Client: The target is the flagellar secretion chaperone FliS from Salmonella typhimurium: MYTASGIKAYAQVSVESAVMSASPHQLIEMLFDGANSALVRARLFLEQGDVVAKGEALSKAINIIDNGLKAGLDQEKGGEIATNLSELYDYMIRRLLQANLRNDAQAIEEVEGLLSNIAEAWKQISPKASFQESR

The starting antibody Fv, numbered sequentially along each chain, heavy (HC) and light (LC), is: VH: QVELVQSGAEVKKPGESLKISCKGSGYTFTDHHIGWVRQAPGKGLEWMGEINPGKSSIEYSPSFQGQVTISADKSISTAYLQWSSLKASDTAMYYCARRADEGIEYAYWGQGTLVTVSS VL: DIALTQPASVSGSPGQSITISCTGTSSKGERFIWISWYQQHPGKAPKLMIYENNKRASGVSNRFSGSKSGNTASLTISGLQAEDEADYYCSSLIVSRRVSVFGGGTKLTVL

Computed backbone of the complex, before any changes:
């Protein structure tokens, strides 16, 4: 599923001292929260007509999805689940890139929903229960 | 088949105006951005800007802002690149290109329009 | 400012592998997402070879492959052939500004 070293490396580059004390499971939760927060802000900026702030918020969300969530996947041990999740992250990124080019708030909201569904599933996996090499 | 067909080569003098065209076919013209790319003789590709014909929104590269006008006529599925007063330094090949259906890559290219500006 | 930097030229012999680099720089630390690669033969329009860092466009030989690590993307051509002699450009989108950029281009010579 995810490698602790990959997620920690991304988080250390992207986020400050709170990340240094977080567990691998908590780091992934923080990535989901950060990406979702950026998407919510992007949609609000777009509704306000602030195209510049919207673009910056989308860029942040895309970076978290691509370089945090996707790049952190353990393709070797995650098997088909890691492959399918990687493709879903690619779909989200592709959707957000098009939403940014087209100023499409509905597409942003679609990705918010998808991301929230994945985040909820991640929260249902206890850190102890996920010790089976993290799916 | 997605096709982009550009207008023919132009030989112009400095100070003249010019409007070149790119006609898209094989897809819904208003659903996709059309970009313009310049290539001066012996030089590399330079992204000039793009238009979303469905929303009439235009983005320009900072290097070309105020230098050219990008427009489209969606009734004939045609994008345009226009100069009000040509300079010799505008001598270049000009390509139009369309992004992939769901990506950012330019998957489709016109054949190019050579513009020569000389006295 | 944002730029994609490529070597001006590379060369190789038939049958060899070569790699063309594309390094992104940004004054605000913006990361490049989904590098594309284009091949251009003299007098021809550019042709999409690689998209999304490492995916081959339809009809492109598997001798062409792409990768990206950090801010550097690479195009690798294995089993070099004479028809591979062309100019190669990387490209990306500046997401926050909806502005695309091309690298300066690399002339590949097959000796």
């Amino acid at each position: 599923m995810y490698t602790a070293s990959g997620i920690k490396a991304y988080a250390q580059v992207s986020v400050e001292s709170a990340v240094m004390s977080a567990s691998p499971h908590q780091l992934i939760e923080m990535l989901f929260d950060g990406a979702n927060s950026a998407l919510v802000r992007a949609r609000l900026f777009l509704e306000q007509g602030d195209v510049v702030a919207k673009g910056e918020a989308l860029s942040k969300a895309i970076n978290i999805i691509d370089n945090g969530l996707k790049a952190g996947l353990d393709q070797e041990k995650g098997g088909e689940i890691a492959t399918n999740l990687s493709e879903l992250y690619d779909y989200m990124i592709r959707r957000l890139l098009q939403a940014n080019l087209r100023n499409d708030a509905q597409a942003i909201e679609e990705v918010e929903g998808l991301l929230s569904n994945i985040a909820e599933a991640w929260k249902q996996i206890s850190p102890k229960a996920s010790f089976q090499e993290s799916r | 088949q997605v096709e982009l067909v550009q207008s023919g080569a132009e030989v112009k003098k400095p100070g003249e105006s010019l409007k070149i065209s790119c006609k898209g076919s094989g897809y819904t013209f208003t659903d996709h951005h059309i970009g313009w790319v310049r290539q001066a003789p012996g030089k590399g590709l330079e992204w000039m800007g793009e238009i979303n014909p469905g929303k009439s929104s235009i983005e320009y590269s900072p290097s070309f802002q105020g230098q050219v006008t990008i427009s489209a006529d969606k009734s004939i599925s045609t994008a345009y690149l226009q100069w009000s007063s040509l300079k010799a330094s505008d001598t270049a090949m000009y390509y139009c290109a369309r992004r992939a259906d769901e990506g950012i890559e330019y998957a489709y290219w016109g054949q190019g329009t050579l513009v020569t500006v000389s006295s | 400012d944002i730029a994609l930097t490529q070597p001006a030229s590379v060369s190789g012999s038939p049958g060899q592998s070569i790699t063309i680099s594309c390094t992104g720089t940004s004054s605000k630390g913006e990361r490049f997402i989904w590098i594309s690669w284009y091949q251009q033969h003299p007098g021809k329009a550019p042709k999409l070879m690689i998209y999304e860092n490492n995916k081959r466009a339809s009809g492109v030989s598997n001798r062409f492959s792409g990768s990206k690590s950090g801010n550097t993307a690479s195009l690798t051509i294995s089993g070099l052939q004479a028809e591979d002699e062309a100019d190669y450009y990387c490209s990306s989108l500046i997401v926050s500004r909806r502005v695309s950029v091309f690298g300066g281009g690399t002339k590949l010579t097959v000796l």

Consultant: All structures and binding effects here are model predictions, and experiments might show something different.

Client: The first round makes HC Tyr106→Phe and LC Arg98→Asn. The tyrosine has no steady target contact; the arginine hydrogen-bonds to the backbone of target Asn100 and Leu101, near target Lys54. Is this predicted to be an improvement?

Consultant: No, roughly equal, so the starting design remains the template, the best so far. The asparagine removes a like charge near target Lys54 but loses the bond to Leu101, and these effects may cancel.

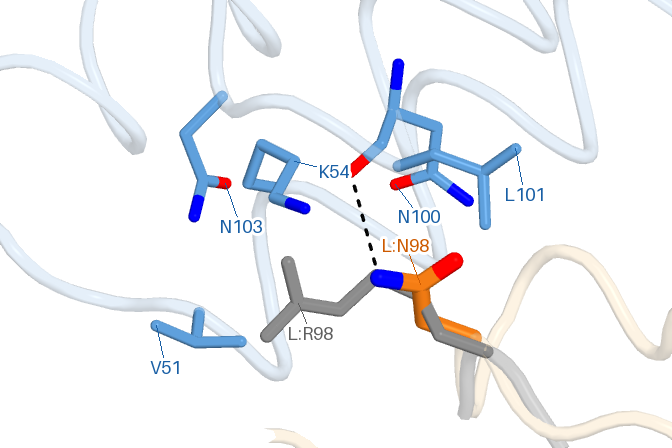
LC Arg98→Asn is shown near target Lys54, Asn100 and Leu101, with the old side chain gray, the new one orange and target residues blue. Dashes in these pictures mark polar contacts in a single prediction; a bond that most other predictions lack is treated as absent in the text.

Client: Next come HC His32→Asn and HC Asn52→Asp, where both old residues only graze target Arg102. How would you characterise the outcome?

Consultant: Predicted binding improves, and this becomes the template. HC Asp52 forms a salt bridge with target Arg102, which also gains contacts with HC Thr30 and His33. HC Asn32 stays peripheral, so charge pairing is the likelier reason, though this round cannot separate the replacements.

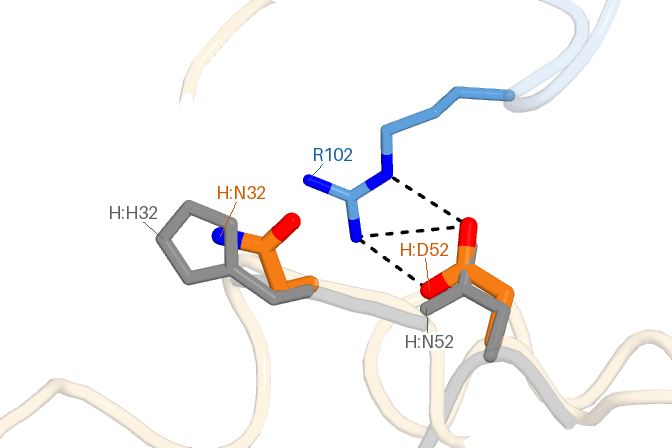
HC Asn52→Asp and His32→Asn are shown with target Arg102.

Client: HC Ile104 rests against target Leu97, and LC Arg98 against target Asn100 and Leu101. Does HC Ile104→Val with LC Arg98→Asn favour or disfavour binding?

Consultant: It is predicted to do neither, and the template stays. The valine also reaches target Leu101, and the asparagine hydrogen-bonds to target Asn100. Losing the arginine's packing and the HC Asp52 salt bridge may offset those gains.

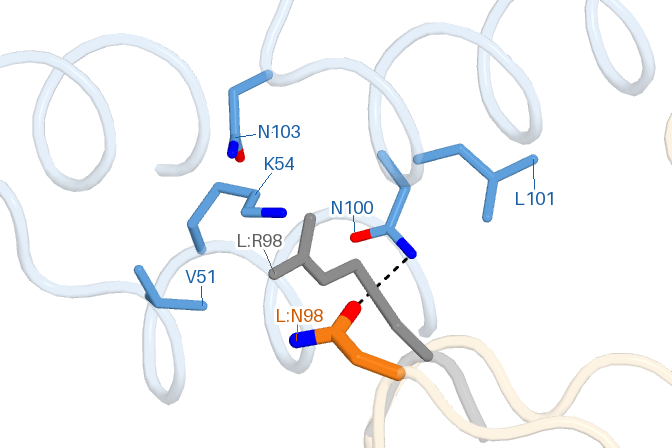
LC Arg98→Asn is shown beside target Asn100, Leu101 and Asn103.

Client: HC Glu102 only brushes target Arg94 and Gln98. Is HC Glu102→Ser predicted to improve on the template?

Consultant: No, it is a large step backward, and the antibody can no longer be placed reliably. The negative charge may help near target Arg94, but such light contacts do not explain the size of the loss.

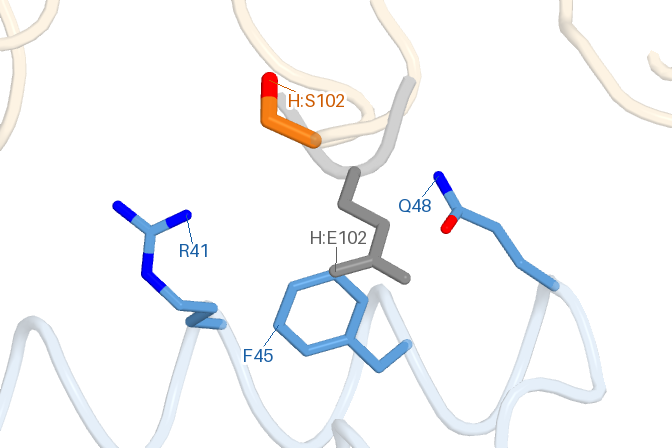
HC Glu102→Ser is shown with the old binder laid onto the new pose, near target Arg41, Phe45 and Gln48.

Client: LC Trp34 lies across target Asp90, Ile93, Arg94 and Leu97, and LC Ser96 touches target Glu56. Characterise LC Trp34→Gln with LC Ser96→Leu.

Consultant: Modelled binding is impaired. The leucine adds target Ser59, but the glutamine keeps only target Leu97, and several bonds to target Arg102 disappear. A flexible amide probably cannot cover the helix as the broad indole ring does, although neither replacement is tested alone.

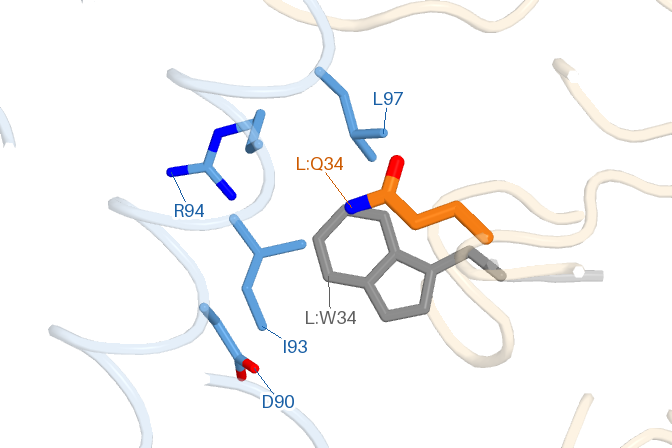
LC Trp34→Gln is shown against target Asp90, Ile93, Arg94 and Leu97.

Client: HC His33 sits against target Leu101 and Arg102, hydrogen-bonding to the leucine's backbone. Does HC His33→Asn favour binding?

Consultant: It slightly favours predicted binding and joins the template. The asparagine keeps the backbone bond and adds a hydrogen bond to target Arg102. A compact amide may suit this polar spot better than a ring.

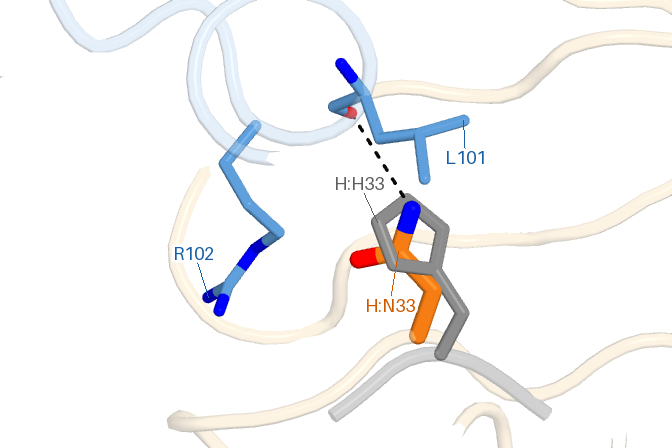
HC His33→Asn is shown with target Leu101 and Arg102.

Client: Now take HC Asn33→His, HC Asp52→Asn and LC Ile35→Leu. Both HC residues bond to target Arg102, while the isoleucine has no lasting target contact. Is an improvement expected?

Consultant: No, a large step backward. The histidine leans on target Arg102 without the former hydrogen bonds, and HC Asn52 hardly reaches it. Dismantling this polar network is the likely cause, though the LC replacement may contribute.

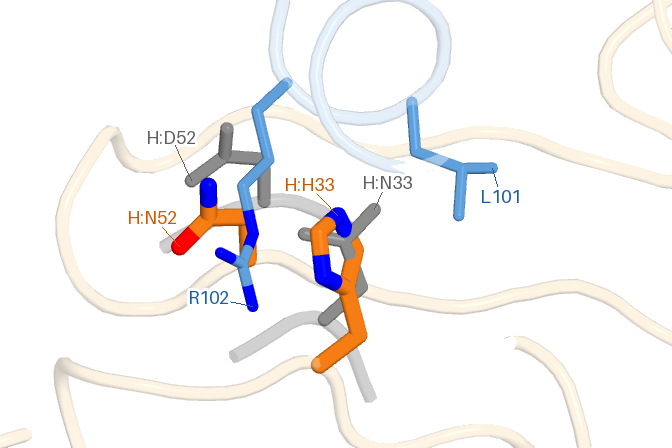
HC Asn33→His and Asp52→Asn are shown near target Leu101 and Arg102.

Client: Characterise HC Asp52→Asn alone, starting from the aspartate's salt bridge with target Arg102.

Consultant: Computed binding is impaired. The asparagine hydrogen-bonds to the side chain and backbone of target Arg102, but the salt bridge is gone. Since aspartate and asparagine are nearly the same size, this points to the charge itself.

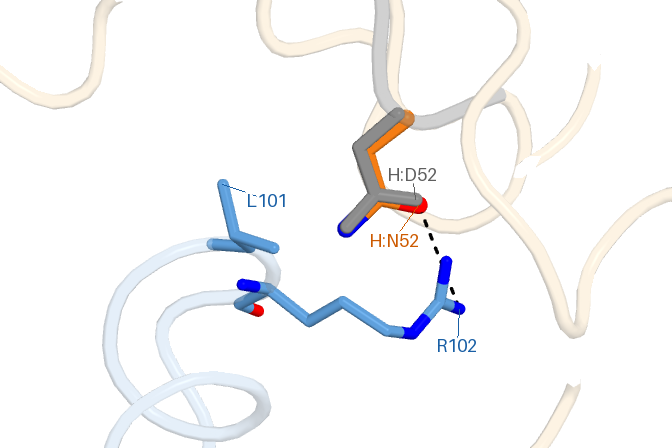
HC Asp52→Asn is shown beside target Leu101 and Arg102.

Client: The HC Asp31 backbone bonds to target Arg102, HC Asn32 skims that arginine, and LC Ile33 touches target Leu97. Do HC Asp31→Tyr, HC Asn32→Trp and LC Ile33→Val together favour binding?

Consultant: They disfavour it in the prediction. The aromatics add no contacts, while the valine touches target Ile62 and Leu97. Elsewhere, HC Glu102 loses its packing against target Arg94, and a backbone bond to target Gln98 moves from HC Gly103 to HC Asp101. The contacts identify no clear cause.

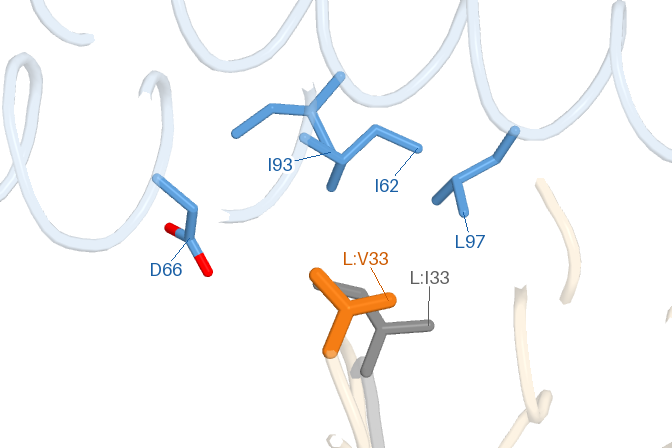
LC Ile33→Val is shown among target Ile62, Asp66, Ile93 and Leu97.

Client: In this template, HC Glu102 lies against target Arg94, and LC Arg98 against target Asn100 and Leu101. Is HC Glu102→Gly with LC Arg98→Lys a predicted improvement?

Consultant: No, a step backward. The lysine reproduces the arginine's contacts, whereas the glycine scarcely meets target Arg94 and Gln98. Losing the glutamate is the likelier cause, consistent with the earlier serine replacement.

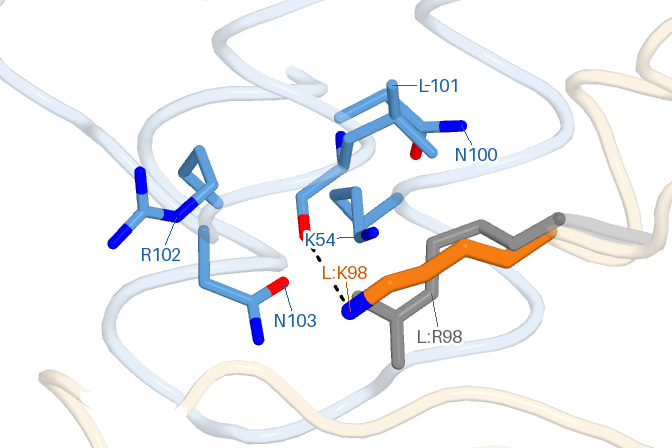
LC Arg98→Lys is shown near target Lys54, Asn100 and Leu101.

Client: LC Ser96 rests on target Glu56. How would you characterise LC Ser96→His?

Consultant: Predicted binding is essentially unchanged, so serine stays. The histidine also touches target Gly55, while HC Glu102 loses its packing against target Arg94. The larger side chain seems to offer no net benefit.

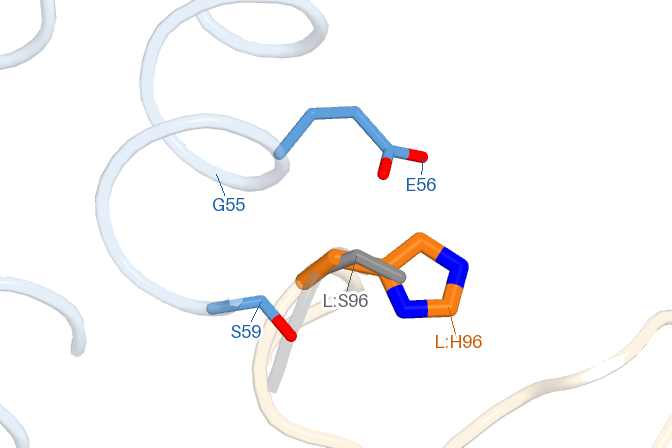
LC Ser96→His is shown with target Gly55, Glu56 and Ser59.

Client: LC Leu93 contacts target Leu101, while LC Val95 touches target Ser59 and bonds through its backbone to target Asn100. Comment on whether LC Leu93→Val with LC Val95→Trp favours binding.

Consultant: It strongly disfavours modelled binding. LC Val93 makes no steady target contact. The tryptophan keeps the backbone bond but trades target Ser59 for Leu97 and Leu101. Shortening one side chain while enlarging its neighbour probably spoils the loop's fit, though their shares are unknown.

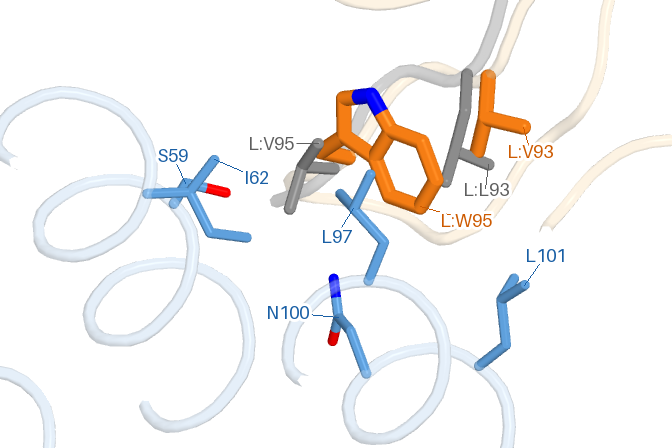
LC Val95→Trp and Leu93→Val are shown near target Ser59, Leu97, Asn100 and Leu101.

Client: With LC Leu93 still against target Leu101, is LC Leu93→Tyr predicted to improve on the template?

Consultant: Yes, slightly, and it is carried forward. The tyrosine contacts target Leu97 and Leu101 and hydrogen-bonds to Asn100, while LC Val95 gains target Leu58 and Ile62. A ring with a polar tip plausibly suits a hydrophobic patch bordered by an amide.

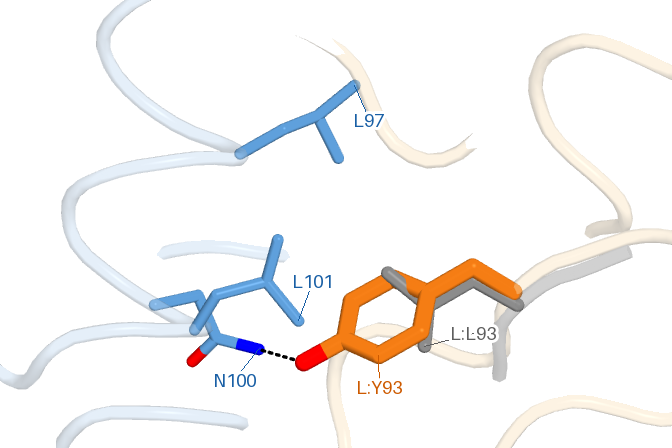
LC Leu93→Tyr is shown with target Leu97, Asn100 and Leu101.

Client: HC Gly54 makes only glancing contact with target Arg102. Characterise HC Gly54→Glu.

Consultant: Expected binding is about unchanged, so glycine stays. The glutamate forms a salt bridge with target Arg102, but HC Lys55 and Glu102 lose contacts. That arginine already pairs with HC Asp52, so another acid may add little.

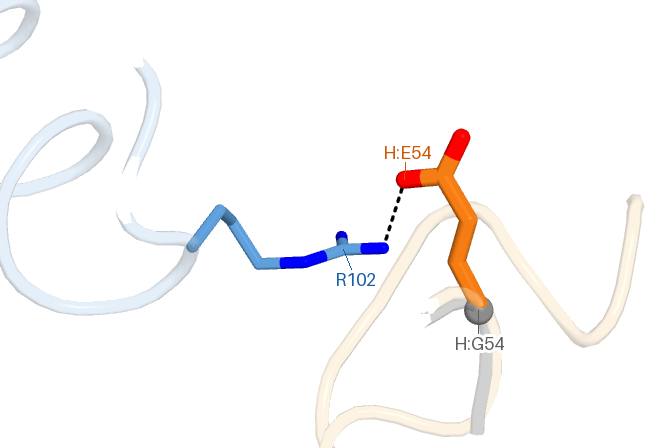
HC Gly54→Glu is shown beside target Arg102.

Client: Another round combines HC Gly54→Glu, HC Ser57→Asp and LC Arg98→Asn. The glycine grazes target Arg102, the serine has no stable contact, and the LC arginine engages target Val51, Asn100 and Leu101. Does this favour or disfavour binding?

Consultant: Neither, by the prediction, and the template stands. The glutamate again pairs with target Arg102 and the aspartate hydrogen-bonds to target Asn103, but the LC asparagine is almost out of contact. Gains and losses may balance.

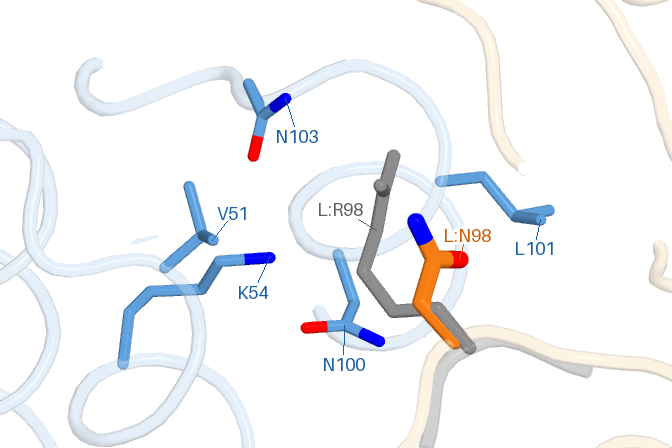
LC Arg98→Asn is shown among target Val51, Lys54, Asn100, Leu101 and Asn103.

Client: Consider HC Ile104→Val, HC Tyr106→Phe and LC Asn54→Lys. Only the isoleucine has a steady contact, with target Leu97. Is this a predicted improvement?

Consultant: Yes, and it becomes the template. The valine touches both target Leu97 and Leu101, while the other two still make no steady contact. LC Arg98 loses its hydrogen bonds and gains target Val52. Each HC replacement appears earlier in a neutral round alongside LC Arg98→Asn, so none of the three earns sole credit, and the contacts leave the gain partly unexplained.

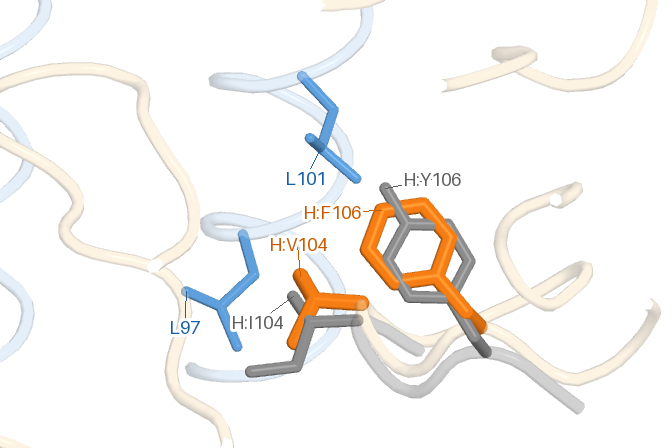
HC Ile104→Val and Tyr106→Phe are shown with target Leu97 and Leu101.

Client: Which design ranks highest overall?

Consultant: This last template, predicted to bind far better than the start, with a confidently modelled interface. It carries HC His32→Asn, His33→Asn, Asn52→Asp, Ile104→Val and Tyr106→Phe, plus LC Asn54→Lys and Leu93→Tyr: VH: QVELVQSGAEVKKPGESLKISCKGSGYTFTDNNIGWVRQAPGKGLEWMGEIDPGKSSIEYSPSFQGQVTISADKSISTAYLQWSSLKASDTAMYYCARRADEGVEFAYWGQGTLVTVSS VL: DIALTQPASVSGSPGQSITISCTGTSSKGERFIWISWYQQHPGKAPKLMIYENKKRASGVSNRFSGSKSGNTASLTISGLQAEDEADYYCSSYIVSRRVSVFGGGTKLTVL

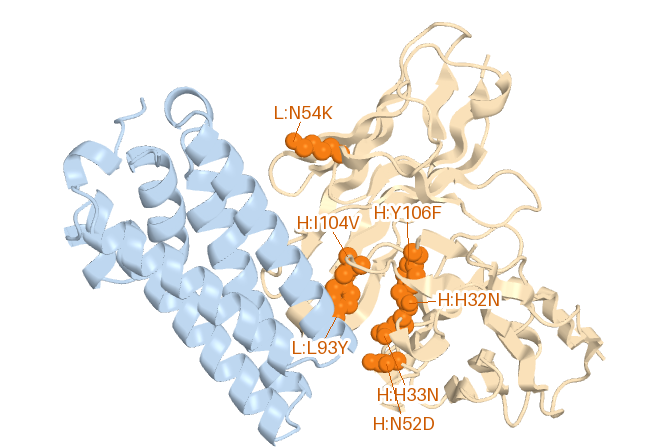
The final complex is shown with the target pale blue, the binder pale orange and side chains that differ from the start as orange spheres.

Client: What does this target want from a binder?

Consultant: Around target Arg102, the predictions favour an acid at HC 52 and, more mildly, a small amide at HC 33. Over target Leu97 and Leu101, they favour hydrophobic cover: a broad aromatic at LC 34, a branched aliphatic at HC 104, and tyrosine at LC 93, which also bonds to target Asn100. They also favour keeping HC Glu102 beside target Arg94, however light its contact looks.

They argue against removing either of those acids and, from combined replacements only, against a smaller polar residue at LC 34 or shrinking LC 93 while enlarging LC 95. Extra contacts are not enough in themselves: neither another salt bridge to target Arg102 nor a histidine at LC 96 brings a predicted gain.